User: The target is a RidA family protein: MTTQRLTRVPAPVVPGISDSVIDTATGLVYVSGVYVPVPEDFARSTELTFRALEEALVRAGTDLSHLVRVNVYVKHLDEEKLQTYRRVRDSIISAEHMPASTLVGVHSLYNHATIEIDAIAVL

The starting design is a nanobody: QVQLVESGGGLVQAGGSLRLSCAASGYTSSVRIYGWFRQAPGKEREGVAAMLTEDGETLYADSVKGRFTISRDKGKNTVYLQMDSLKPEDTATYYCAAFIGGFSPSGLLQWGQGTQVTVSS

Predicted complex (target, then binder):
């Protein structure tokens, strides 16, 4: 038991995924995609999604200042959404804690979400 | 589980008003977001309005801001959508939705049966 490499933070509502998985050998935390299915107010959707990410990191024992990487998935990405995402991100994550990042457009997201973020962090 | 039943749809002239109701029952204390979505023929379902149960904050799609108002009567477990200054473009089936599981990953979205709103020119 004390030699298990992976610690799984459970996702209590939905079977088939973990909230996050911690690799105890490296201290890396792998966070499942977070989203908040609200009407398309993209700025506020982005803010709530970062709040969901922060909540998930806290449940794993870390926080936004320990992000290593994010992957950002934006429904029907365009220039306005890109600029809105950047503005919101900058208001939440300080410059010295900015993670590595990939941002892509997608056709659709689960539960009609407009943005989803998954992440890797370190304890 | 949460059950959602919409009512109040109908036919209305452009510029008119309707009030939709969504009666919620079951384990309503688990709901973190109540929402209204709509789907016009041949179009994808889209979010219209939402209310966060934690603090009552409301969110609206740009296309309805200033015209639609979401509200909730906690005592009756009923969520409302007041629709004013209706346009033909608002014609759709309107669905009540409840998001269970908070902001955690993989929250579960529950739907009502929908109510038709038709706005004539």
């Amino acid at each position: 038991m004390t030699t298990q490499r992976l610690t799984r933070v459970p996702a209590p509502v939905v079977p088939g995924i973990s909230d996050s998985v911690i690799d105890t050998a490296t201290g890396l935390v792998y966070v499942s995609g977070v989203y908040v299915p609200v009407p398309e107010d993209f700025a506020r959707s982005t803010e709530l999604t970062f709040r969901a990410l922060e909540e998930a990191l806290v449940r794993a024992g870390t926080d936004l200042s320990h992000l290593v990487r994010v992957n950002v998935y934006v429904k029907h990405l365009d220039e306005e959404k890109l600029q809105t995402y950047r503005r919101v991100r900058d208001s939440i994550i300080s410059a010295e804690h900015m993670p590595a990042s990939t941002l892509v457009g997608v056709h659709s997201l689960y539960n009609h979400a407009t943005i989803e973020i998954d992440a890797i962090a370190v304890l | 589980q949460v059950q959602l039943v919409e009512s109040g749809g109908g036919l209305v002239q452009a510029g008119g008003s309707l009030r939709l109701s969504c009666a919620a029952s079951g384990y309503t204390s688990s709901v973190r977001i109540y929402g209204w979505f709509r789907q016009a023929p041949g179009k994808e379902r889209e979010g219209v309005a939402a209310m966060l149960t934690e603090d009552g904050e409301t969110l609206y799609a740009d296309s309805v801001k200033g015209r639609f108002t979401i509200s909730r009567d906690k005592g009756k477990n009923t969520v409302y959508l007041q629709m004013d200054s209706l346009k033909p473009e608002d014609t759709a089936t309107y669905y009540c939705a409840a998001f269970i599981g908070g902001f955690s990953p993989s929250g579960l979205l529950q739907w009502g049966q929908g109510t038709q709103v038709t706005v004539s020119s």

How does it sit on the target?

Reply: All structures and outcomes here are computed by a structural model, so they are plausible but unconfirmed by experiment. Numbering is sequential along each chain and follows no antibody scheme.

The binder's CDR3 residues F99, F103 and P105 lie along the target's S32 to P37 stretch. In CDR2, A50 and L59 meet target V38, while framework residues rest against target H112. Salt bridges include binder R32 with target E55 and binder E57 with target R44. This design is our first template, and any superior design takes over that role.

User: In CDR1, I33 only grazes target V36 and V38. What does I33M do?

Reply: The replacement is predicted to be harmless, with no gain, so the template stays. Methionine reaches target P37, while binder R45 loses its packing against target H112. One contact may simply offset the other.

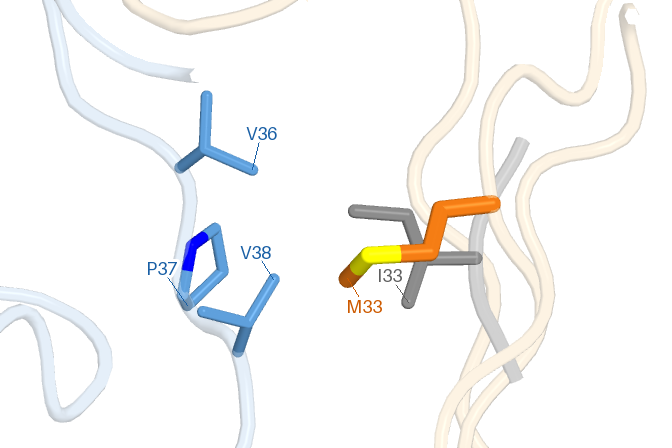
I33M beside target V36, P37 and V38, with the old side chain gray, the new one orange and target residues blue. Dashes in these pictures mark polar contacts in a single prediction; the text goes by what most predictions agree on, which may be fewer bonds.

User: In CDR2, L52 brushes target L48, and L59 rests against target V38 and R44. What about L52V with L59D?

Reply: That design is far inferior by the score, and no reliable binding arrangement emerges. Aspartate puts a charge where leucine covered a nonpolar side chain, which may be costly, but the shorter valine could also contribute.

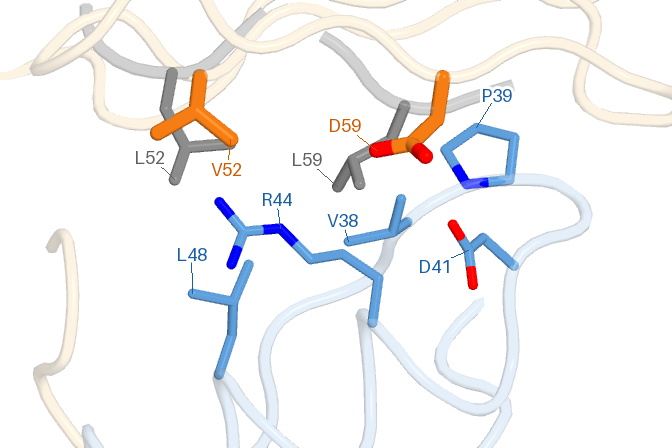
L52V and L59D with target V38, R44 and L48.

User: CDR3's L108 lies against target V13. How does L108K fare?

Reply: It is predicted to be helpful, and K108 enters the template. Lysine still lies against target V13, so the contacts don't explain the gain. Possibly its carbon chain preserves the packing while its charged tip suits the surrounding water.

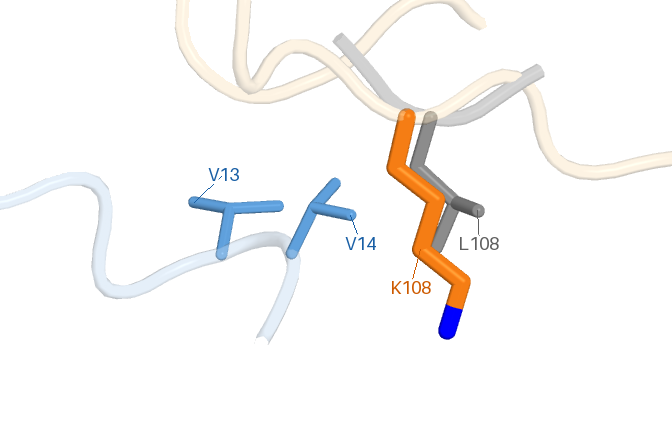
L108K near target V13 and V14.

User: Binder G107 makes a backbone hydrogen bond to target Y35, and binder L109 touches target P37 and N111. What happens with G107V and L109A?

Reply: The design is level with the template by the score and isn't carried forward. Valine packs against target Y35, which binder F99 stops doing, and alanine hardly reaches target N111. The packing seems to be redistributed without net benefit.

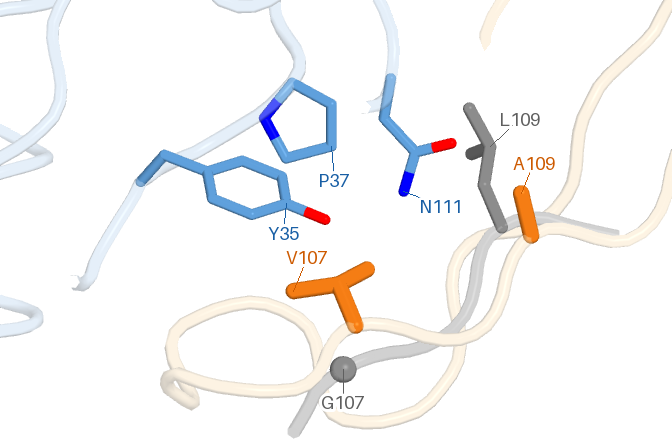
G107V and L109A with target Y35, P37 and N111.

User: Binder L52 lightly touches target R44 and L48, and binder E57 pairs with that arginine. How about L52W and E57D?

Reply: Together they are predicted to be very harmful. Tryptophan meets target V38 and L48, and aspartate keeps the salt bridge, but binder F37, A50 and F99 lose contact with target H112, V38 and Y35, respectively. Accommodating a larger ring and a shorter acid may shift the whole nanobody.

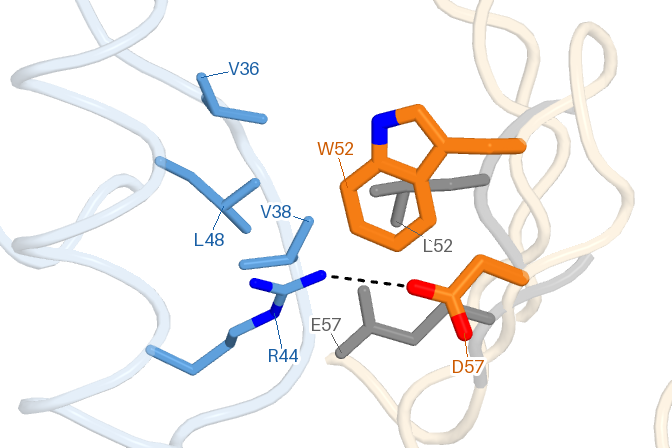
L52W and E57D with target V38, R44 and L48.

User: CDR2's A50 sits against target V38 and P39. What does A50Y give?

Reply: A design that is inferior by the score. Tyrosine touches the same two residues, but the framework loses its salt bridge to target K75 and some packing on target H112, while binder P105 trades target V34 for I17. Alanine probably fits a close approach that a ring disturbs.

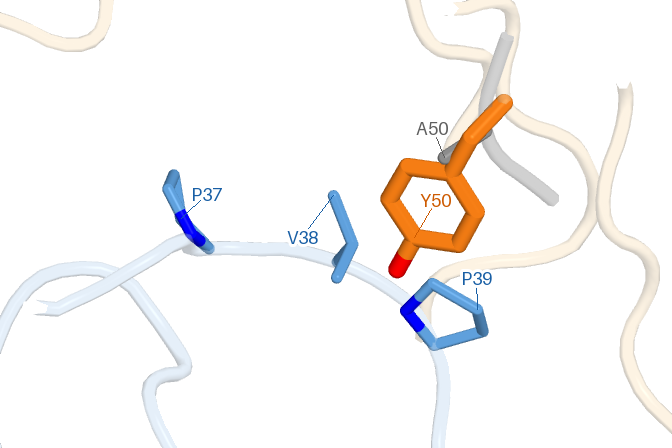
A50Y beside target P37, V38 and P39.

User: Binder R32 forms a salt bridge with target E55, and its neighbor I33 now contacts target V38. What about R32G with I33R?

Reply: The pair is predicted to be highly harmful, leaving the nanobody without a dependable placement. Moving the arginine along by one position probably sacrifices the salt bridge and puts charge against a nonpolar patch. Glycine may also loosen CDR1, and these effects can't be separated.

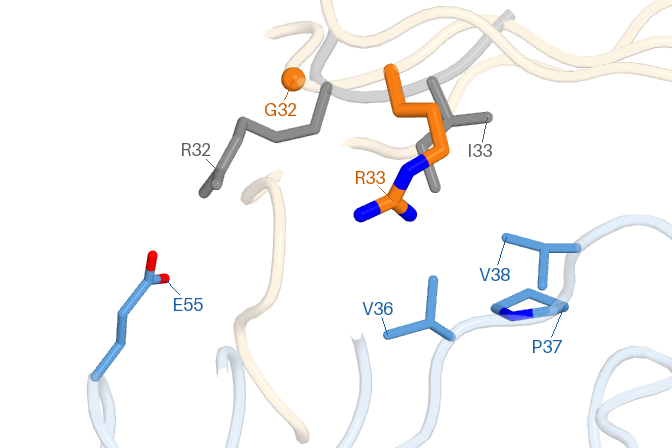
R32G and I33R with target V36, P37, V38 and E55.

User: Back in CDR3, G107 hydrogen-bonds to target Y35 and L109 covers target P37 and N111. What do G107R and L109R do?

Reply: By the score, the result is far inferior, and its position on the target is too uncertain to assign contacts. Valine and alanine are tolerated here, so the likely trouble is fitting long, charged side chains around the target's tyrosine and proline rings.

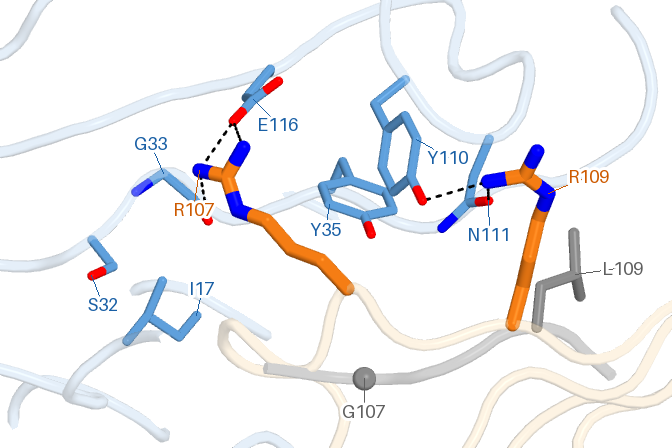
G107R and L109R with target Y35, Y110, N111 and E116.

User: Binder P105 touches target D19, S32 and V34, while binder L109 still meets target P37 and N111. How do P105I and L109F fare?

Reply: This design is superior by the score and becomes the template. Isoleucine settles against target I17, and phenylalanine keeps the leucine's partners. Binder I33 and F103 both gain packing on target P37, and F103 forms a backbone-to-backbone hydrogen bond with target Y35. Removing proline may free the loop to fit more closely, and an aromatic ring suits the target's proline, but neither replacement can be credited alone.

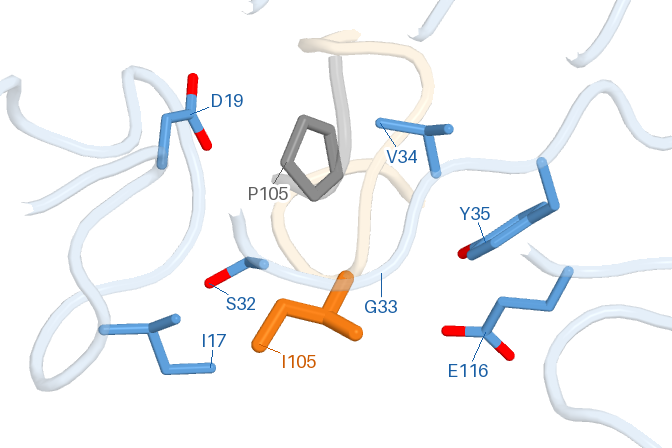
P105I among target I17, D19, S32 and V34.

User: Binder L59 leans on target V38 and R44. What about L59Y alone?

Reply: It is predicted to be harmless but no improvement, so leucine stays. Tyrosine keeps both partners and adds target D41 and L48, and the framework gains backbone hydrogen bonds to target E40. However, the salt bridges to target E55 and R44 disappear, which may cancel the benefit.

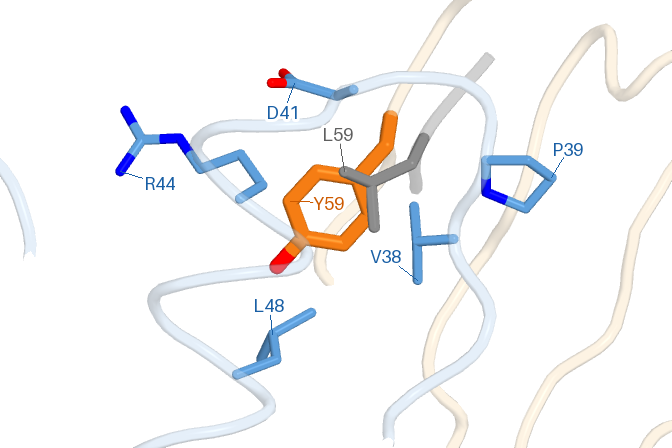
L59Y with target V38, D41, R44 and L48.

User: Binder F103 nestles among target V36, P37 and A52, its backbone bonded to target Y35. What does F103L do?

Reply: The score is essentially unchanged, and the template keeps phenylalanine. Leucine retains the backbone bond and the contacts with target V36 and A52, though not P37. That suggests a nonpolar side chain can serve here without being aromatic.

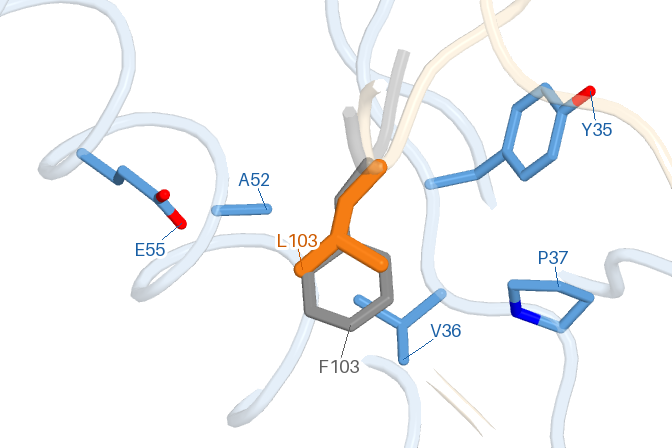
F103L with target Y35, V36, P37 and A52.

User: Binder F99 contacts target Y35, P37 and N111. What if F99W is combined with L59D, replacing the leucine on target V38 and R44?

Reply: That combination is predicted to be very harmful. Tryptophan keeps the same partners, but aspartate loses the leucine's packing and sits near target D41, another negative charge. Several CDR3 contacts also go. Repulsion is a likely cause, though the tryptophan's bulk may contribute.

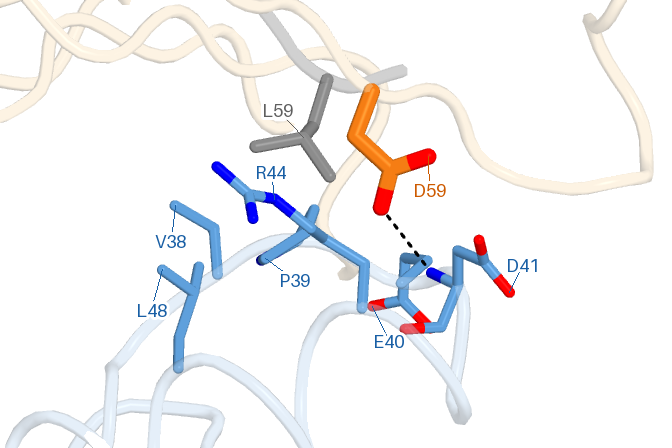
L59D near target V38, E40, D41 and R44.

User: Binder G101 just skims target V13. How does G101S fare alongside L59N, at that same site on target V38 and R44?

Reply: The design is inferior by the score. Asparagine keeps both contacts and serine still only skims the valine, while binder F103 loses target P37. A neutral polar group at position 59 may fit less well than leucine yet avoid aspartate's repulsion, although the accompanying replacements differ.

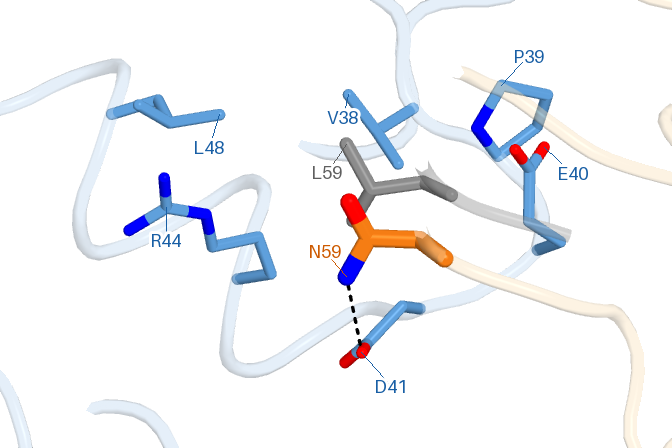
L59N near target V38, D41 and R44.

User: And L59D with G101L, starting from those same contacts?

Reply: This pair is predicted to be strongly harmful, and no trustworthy complex emerges. Leucine could strain the loop at position 101, but L59D now features in three much inferior designs with different companions, making it the likelier culprit.

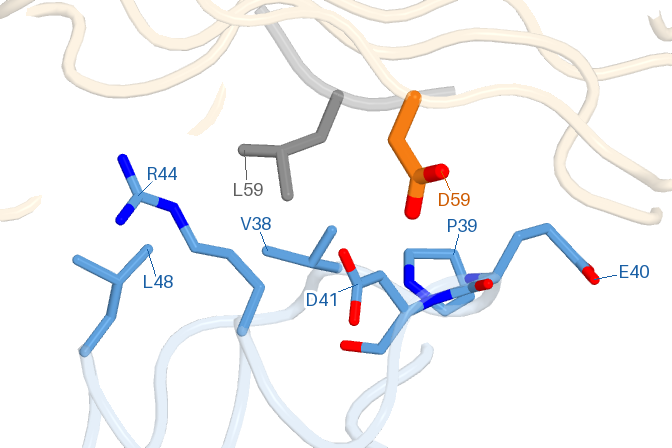
L59D with target V38, P39, D41 and R44.

User: Binder G102 has no consistent partner, while binder S106 touches target A11 and V14 and hydrogen-bonds to target D19. What about G102S with S106G?

Reply: The pair is predicted to be helpful, and both join the template. The new S102 takes over the hydrogen bond to target D19, and G106 only brushes the target's A11 to I17 loop. Binder I100 gains packing on target V13, and binder K108 on target V14. Relocating the serine may preserve the polar bond while letting CDR3 settle against these valines.

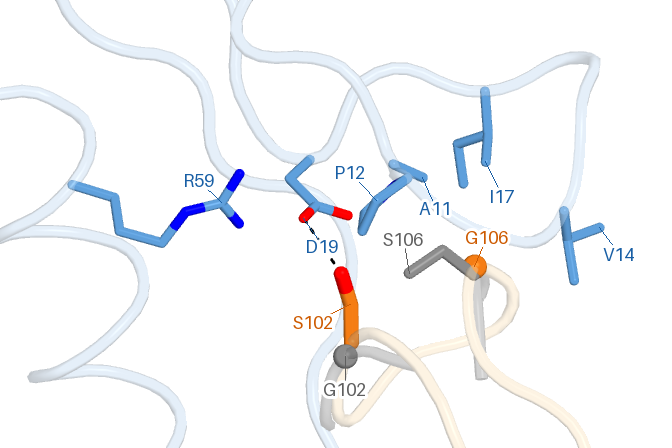
G102S and S106G with target A11, V14, I17 and D19.

User: Binder F103 still meets target Y35, V36, P37 and A52, while binder G107 now only grazes target V14 and N111. What do F103W and G107W give?

Reply: A design far inferior by the score. Binder W103 spreads along the target helix from L48 to E55, and binder W107 packs against target Y35 and P37, hydrogen-bonding to the tyrosine's backbone. Yet the backbone bonds from binder positions 103 and 104 to target Y35 vanish, as do the bond to target D19 and the salt bridge to target E55. The large rings probably push CDR3 out of alignment, despite a new salt bridge to target R51.

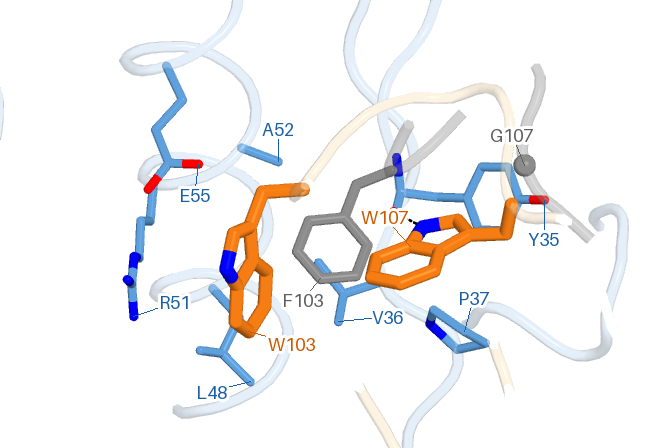
F103W and G107W with target Y35, P37, L48, R51 and E55.

User: Which design is best overall, and what does this target want from a binder?

Reply: The best carries G102S, P105I, S106G, L108K and L109F. It is far superior to the start by the score, and its interface is predicted with confidence.

Its sequence is: QVQLVESGGGLVQAGGSLRLSCAASGYTSSVRIYGWFRQAPGKEREGVAAMLTEDGETLYADSVKGRFTISRDKGKNTVYLQMDSLKPEDTATYYCAAFIGSFSIGGKFQWGQGTQVTVSS

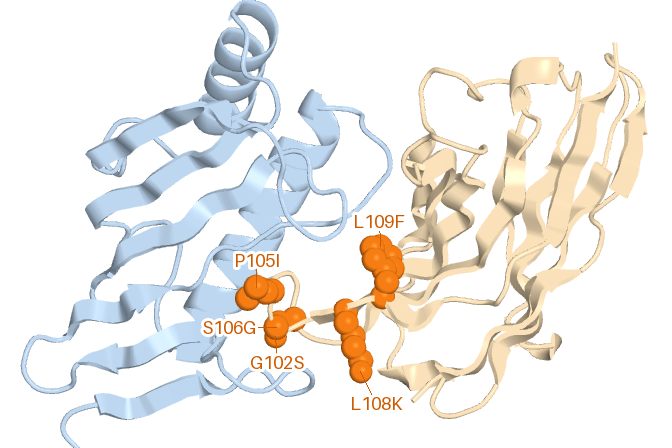
The whole final complex, with the target pale blue, the binder pale orange and side chains that differ from the start as orange spheres.

The predictions favor nonpolar cover for the target's Y35 to P39 loop, supplied by binder I33, A50, L59, F99, F103 and F109, with backbone hydrogen bonds from binder F103 and S104 to target Y35. In the binder, position 50 does better small, 59 accepts leucine or tyrosine, and 103 accepts phenylalanine or leucine.

They also favor binder I100 and K108 against the target's V13 and V14 patch, binder I105 against target I17 and Y110, and a serine at 102 for target D19, paired with glycine at 106. Binder R32 and E57 complement target E55 and R44, while the framework holds target H112.

They disfavor an acid at binder position 59 near target D41, and tyrosine at 50. Designs with arginines at binder 33 or at 107 and 109, or tryptophans at 52, 99 or 103 and 107, also fare badly, though all involve paired replacements. Extra contacts from a larger side chain seem worthwhile only when the surrounding packing, backbone bonds and salt bridges largely survive.